Engineer: The target is a Knr4/Smi1-like domain-containing protein from an unclassified Methylomonas.

Target sequence: MRERAMETEIIESAVPLSESDIERIEERIGIKLPSELKMFLLKSNGGKPKPDTVCFEGEYFDSVAFFYGEEFRSYVSDLILSTENYRDLIPGHYLPFGESLGGNVYCLSLKDEDYGAVYYWDHEMANYDGEPWEENMTKLSNALSEFIDGLHEECA

Starting minibinder: MTKEERFLKDQGFKLANRYYAEKLGGDDVDLEEAYQYAKEDYPDEVEEIFENPSEEALEKFREILK

Analyst: Every structure and binding outcome here is a computational prediction, not an assay result.

Engineer: If we swap Val29→Tyr + Leu65→Gln into the starting binder, our first template, does it hold the target any differently?

Analyst: Yes, its predicted hold is far weaker. Binder Val29 grazes target Arg73 from a loop, and Leu65 in helix 4 rests against target Gly102 and His123. The variant has no reliable placement. Loop crowding or a lost hydrophobic contact could be responsible. The template stays.

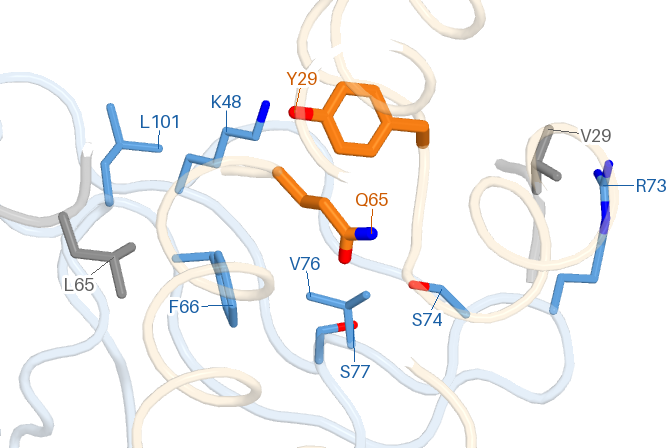
Val29→Tyr + Leu65→Gln overlaid on the earlier pose near target Arg73, Val76 and Leu101, with old side chains gray, new ones orange and target residues blue. Dashes in these pictures mark polar contacts in a single prediction; only those that persist from model to model count as bonds in the text.

Engineer: Is Glu4→Leu bad news for binding?

Analyst: No, predicted binding rises, making this the template. Both side chains meet target Tyr128 from helix 1, but leucine probably suits the aromatic ring better than a carboxylate does. Elsewhere, binder Glu55 gains a hydrogen bond to target His123, though close to the like-charged Glu124.

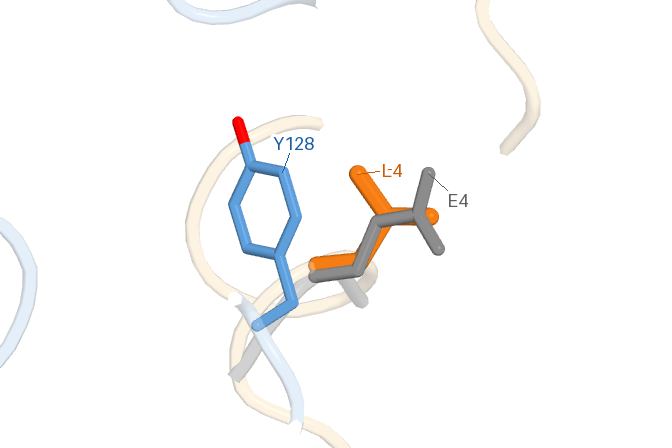
Glu4→Leu beside target Tyr128.

Engineer: How does Asp10→Gly + Phe13→Leu alter the interaction?

Analyst: It leaves the modelled interaction about the same, so the template stands. In helix 1, Asp10 only brushes target Asn85 and glycine gives that up, while neither residue at 13 makes lasting contact. There seems little to lose.

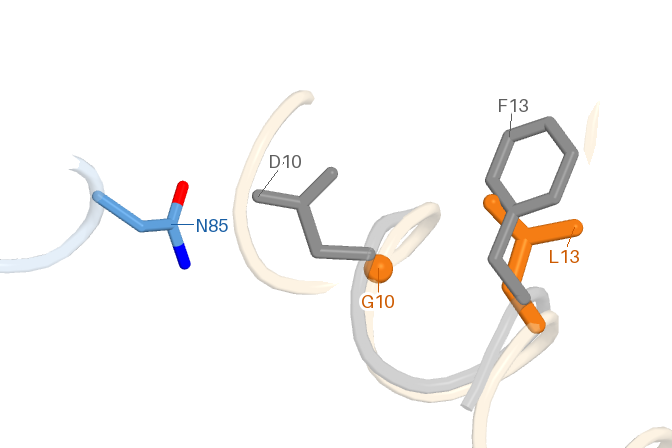
Asp10→Gly + Phe13→Leu near target Asn85.

Engineer: Would Asp27→Asn + Arg62→Tyr leave binding unaffected?

Analyst: Yes, essentially unaffected in the prediction. The binder's loop residue 27 trades a salt bridge with target Arg73 for a backbone hydrogen bond to it. In helix 4, residue 62 moves from target Gly102 to Leu101. The exchanges may roughly balance, and neither is kept.

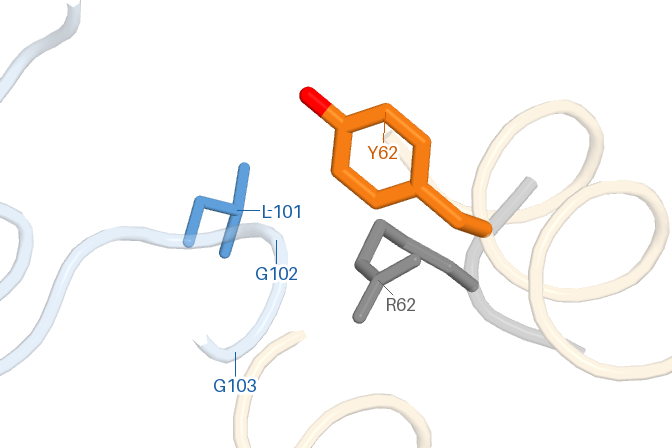
Arg62→Tyr beside target Leu101, Gly102 and Gly103.

Engineer: Does Phe13→Ile + Leu31→Pro weaken or strengthen binding?

Analyst: It strengthens predicted binding, and both enter the template. Ile13 just reaches target Val76, while Pro31 in helix 2 keeps leucine's contact with Val76 but loses Tyr75. Binder Phe61 now meets target Gly102 and His123, and Arg62 forms a salt bridge with Glu124, although some other polar contacts disappear. Better seating of helix 4 may explain the gain, but neither mutation can take sole credit.

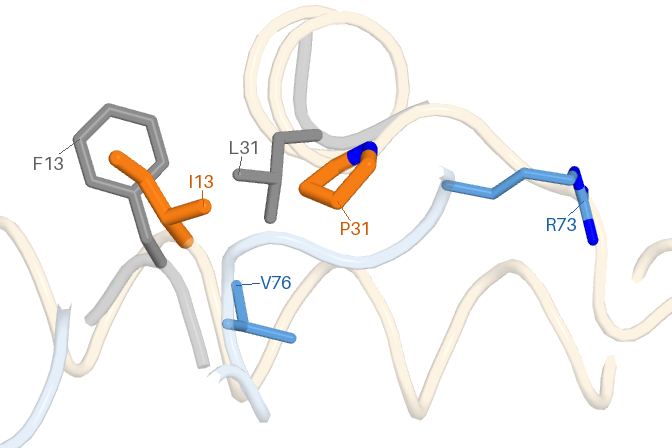
Phe13→Ile + Leu31→Pro near target Arg73 and Val76, with the old binder overlaid on the new pose.

Engineer: How would Arg6→Gln + Phe7→Glu change the interaction?

Analyst: It would weaken it greatly, by prediction, so the template stays. In helix 1, Arg6 forms a salt bridge with target Asp88 and hydrogen-bonds to the Asn85 backbone. Phe7 nestles among target Tyr86, Gly103, Trp121, His123 and Tyr128. The variant finds no dependable pose, plausibly because it removes the positive charge and puts an acid in an aromatic pocket.

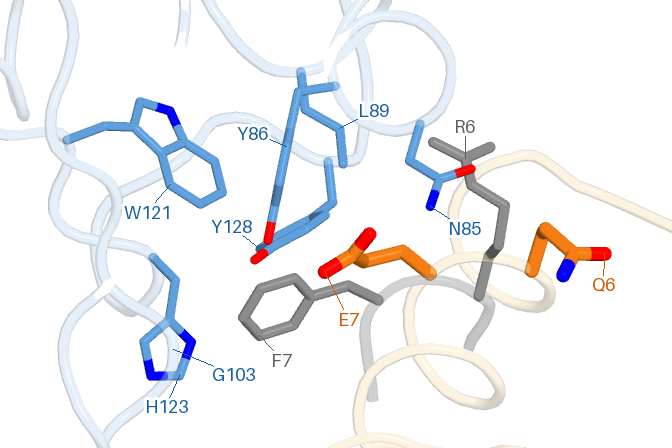
Arg6→Gln + Phe7→Glu among target Asn85, Tyr86, Trp121, His123 and Tyr128.

Engineer: With Arg6→Lys + Phe61→Ala, does the binder hold on any differently?

Analyst: Yes, it is predicted to lose much of its hold, with no clear pose, and we keep the template. Lysine retains the charge but may not bridge target Asn85 and Asp88 as arginine's branched tip does. Alanine also removes the helix 4 ring lying against target Gly102 and His123, so the causes are entangled.

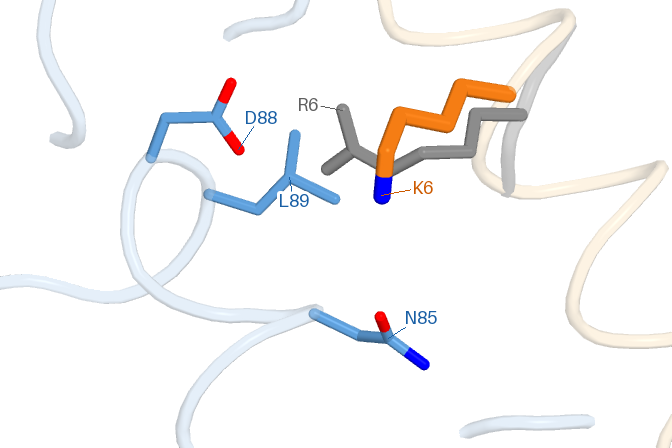
Arg6→Lys near target Asn85, Asp88 and Leu89.

Engineer: Is Glu5→Gln bad news?

Analyst: Yes, predicted binding suffers, so it is dropped. Neither side chain at this helix 1 position steadily touches the target. Binder Ile13 gains target Tyr75, while Phe61 loses Gly102 and His123, and Arg62 loses its Glu124 salt bridge. The contacts don't explain how position 5 causes this.

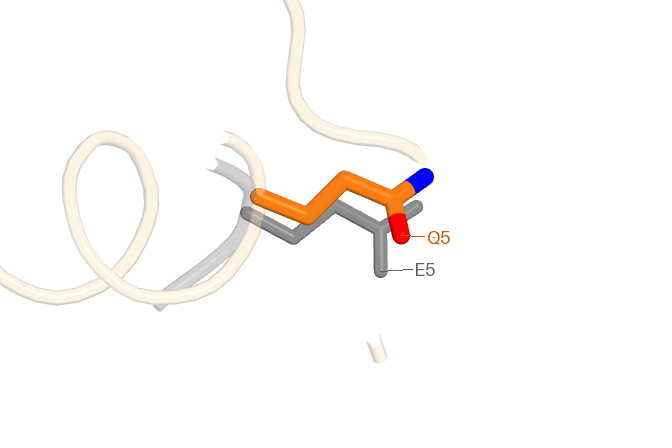
Glu5→Gln, with no target residue close enough to draw.

Engineer: State how Lys3→Ser + Gln11→Leu alters the interaction.

Analyst: The computed interaction is greatly diminished, leaving the template unchanged. In helix 1, Lys3 hydrogen-bonds to the backbones of target Asp88 and Gly130 and lies along Leu89 and Tyr128. Serine, probably too short, keeps only Tyr128. Leu11 settles against target Gly103, which Gln11 merely skimmed along with Tyr86 and Gly102. The same Phe61 and Arg62 contacts vanish again.

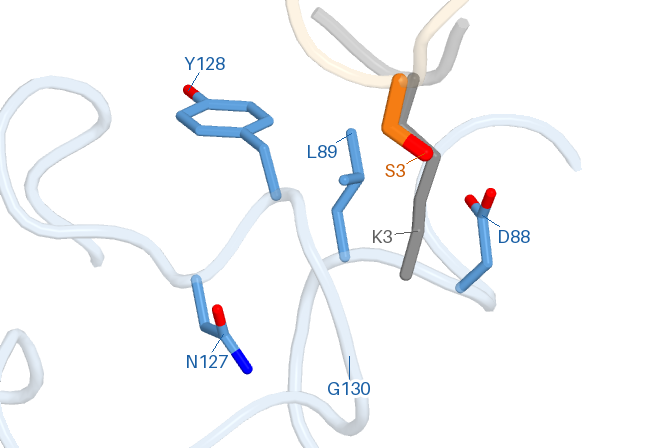
Lys3→Ser near target Asp88, Leu89, Tyr128 and Gly130.

Engineer: Is it true that Leu4→Ile + Lys14→Thr would leave binding unaffected?

Analyst: No, predicted binding drops sharply, with no trustworthy pose, and the template stays. Lys14 in helix 1 touches target Val76 and pairs with Glu99, which short, neutral threonine is unlikely to manage. Isoleucine may fit target Tyr128 less well than leucine, and both newcomers branch near the backbone, which helices tend to disfavor.

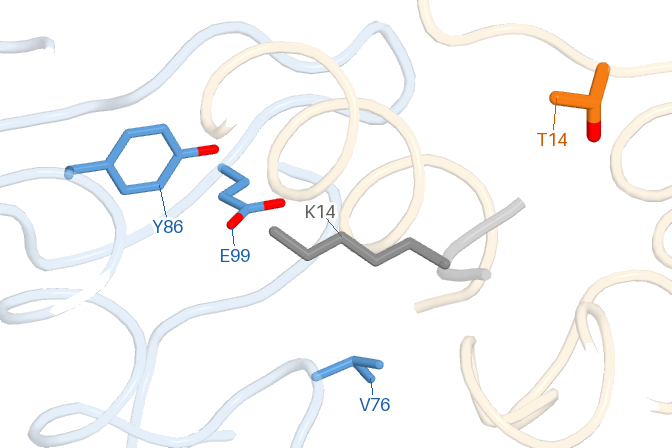
Lys14→Thr overlaid on the earlier pose near target Val76, Tyr86 and Glu99.

Engineer: Does Arg6→Ser + Phe61→Tyr strengthen or weaken binding?

Analyst: It weakens predicted binding severely and is not kept. No convincing pose emerges. Serine cannot supply the salt bridge to target Asp88, while tyrosine preserves the ring that met Gly102 and His123, adding only a hydroxyl. That points toward Arg6, although it is never changed alone.

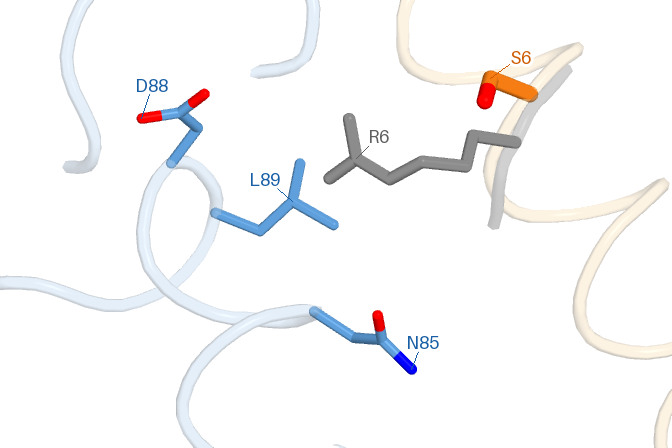
Arg6→Ser near target Asn85, Asp88 and Leu89.

Engineer: What would Asp28→Ile + Pro31→Asp do to the interaction?

Analyst: It would weaken it greatly in the model, so the template remains. Loop residue 28 still touches target Arg73 but loses the salt bridge. Where proline leaned on target Val76, Asp31 hydrogen-bonds to Ser74 and the backbones of Tyr75 and Val76. These bonds apparently don't offset the losses, which again include the Phe61 and Arg62 contacts.

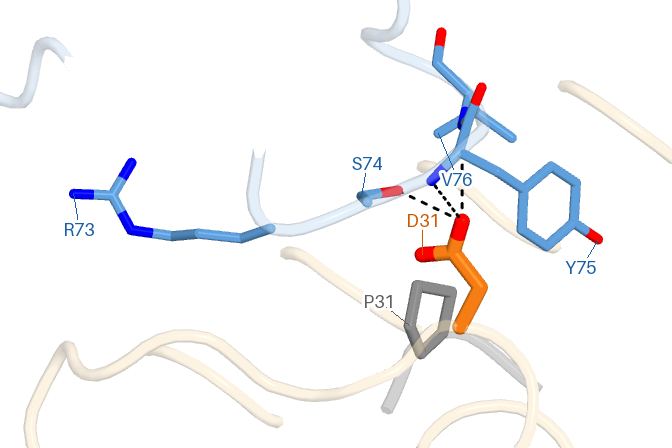
Pro31→Asp beside target Arg73, Ser74, Tyr75 and Val76.

Engineer: If we swap in Asp10→Met + Asn17→Val, does the hold change?

Analyst: Yes, it is predicted to hold on better, and this becomes the template. Along helix 1, Met10 lies against target Asn85 and Tyr86, and Val17 against Val76, where the polar originals made only glancing contact. Nonpolar side chains probably cover this surface better. The pose also shifts: binder Gln11 hydrogen-bonds to target Tyr86, and Ile13 and Lys14 reach Tyr75, while Arg18 leaves Leu101 and Pro31 leaves Val76.

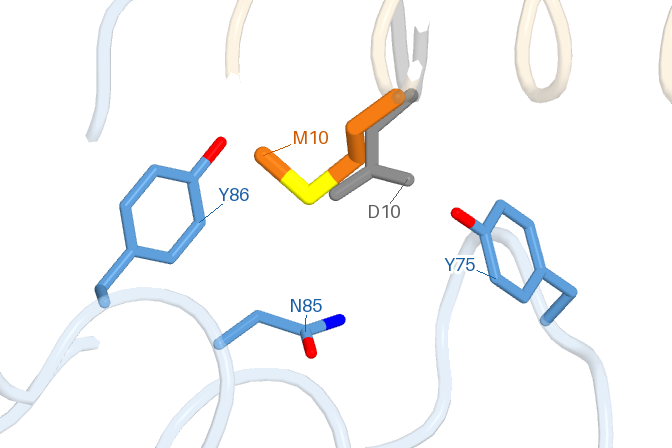
Asp10→Met near target Tyr75, Asn85 and Tyr86.

Engineer: Is Arg18→His + Pro31→Arg bad news for binding?

Analyst: Yes, predicted binding suffers badly, and neither is kept. Helix 1 residue 18 moves from target Val76 to Leu101, and Arg31 loses proline's contact with Tyr75. In the shifted pose, binder Lys14 leaves Tyr75, Val17 leaves Val76, and Glu55 loses its hydrogen bond to His123. Uncovering the Tyr75 and Val76 patch may be the cost.

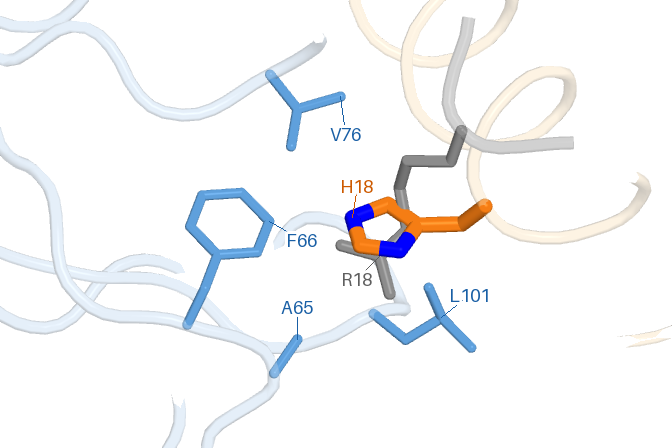
Arg18→His near target Phe66, Val76 and Leu101.

Engineer: How does Arg18→Met + Glu55→Arg alter the interaction?

Analyst: The predicted interaction is enhanced, giving a new template. Met18 keeps the contact with target Val76 without carrying a charge. In helix 4, Glu55 hydrogen-bonded to target His123 but sat near the acidic Glu124. Arg55 bonds to both the side chain and backbone of His123 and rests against Glu124, plausibly relieving repulsion. Binder Arg62 also gains a hydrogen bond to the target Leu101 backbone. Either mutation could contribute.

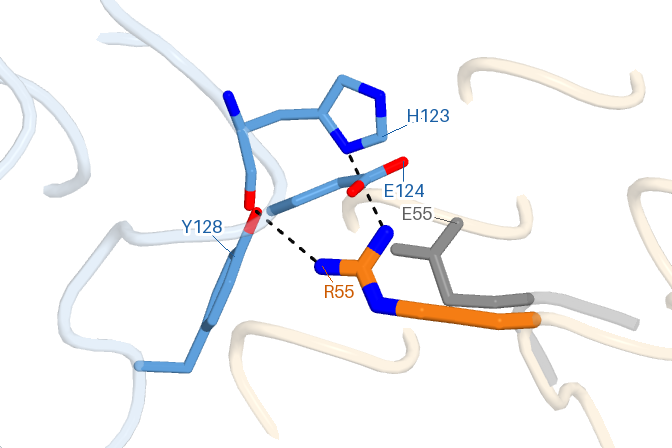
Glu55→Arg beside target His123, Glu124 and Tyr128.

Engineer: Would Lys14→Arg + Arg62→Lys leave binding unaffected?

Analyst: No, predicted binding drops, and the template stays. Arg14 retains target Val76 and the Glu99 salt bridge, but loses Tyr75 and the hydrogen bond to Val76's backbone. Lys62 gives up the bond to target Leu101 and only grazes Gly102. Both charges are preserved, so side-chain shape probably matters.

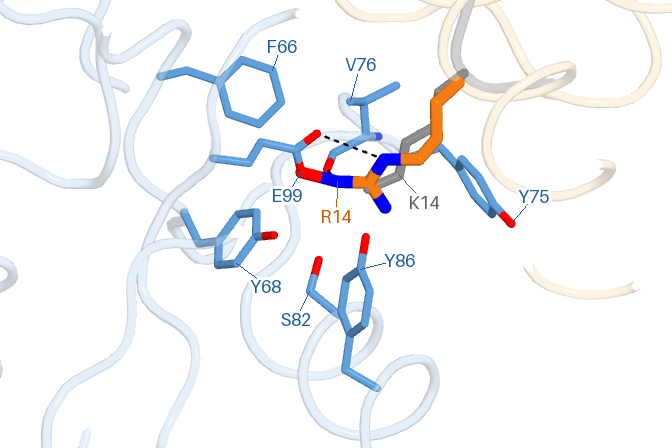
Lys14→Arg near target Tyr75, Val76, Tyr86 and Glu99.

Engineer: Which design is best overall?

Analyst: The one carrying Glu4→Leu + Asp10→Met + Phe13→Ile + Asn17→Val + Arg18→Met + Leu31→Pro + Glu55→Arg. Its predicted binding is far better than the start's, with a confidently modelled interface.

Final sequence: MTKLERFLKMQGIKLAVMYYAEKLGGDDVDPEEAYQYAKEDYPDEVEEIFENPSREALEKFREILK

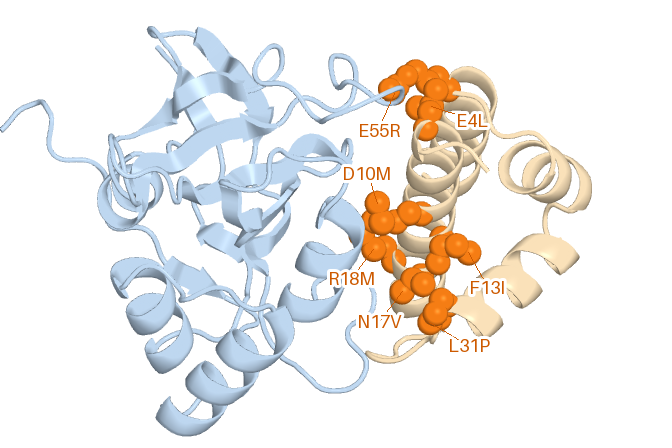
The final complex, with the target pale blue, the binder pale orange and side chains that differ from the start as orange spheres.

Engineer: What does this target want from a binder?

Analyst: The predictions favor a helix 1 that combines nonpolar contact with long basic side chains. Binder Phe7 sits among target Tyr86, Leu89, Trp121, His123 and Tyr128, with Leu4 against Tyr128 and Met10 against Asn85 and Tyr86. Ile13, Val17 and Met18, helped by Pro31 in helix 2, cover target Tyr75 and Val76.

Around these, binder Lys3 reaches the target backbone at Asp88 and Gly130, Arg6 pairs with Asp88, Gln11 hydrogen-bonds to Tyr86, and Lys14 pairs with Glu99. From helix 4, Arg55 engages target His123 and Glu124, and Arg62 the Leu101 backbone.

The predictions argue against shortening binder residues 3, 6 or 14, placing charge at 7 or 31, neutralizing Glu5, or treating lysine and arginine as interchangeable. Most of this evidence comes from paired mutations, so the preference at any single position remains an inference.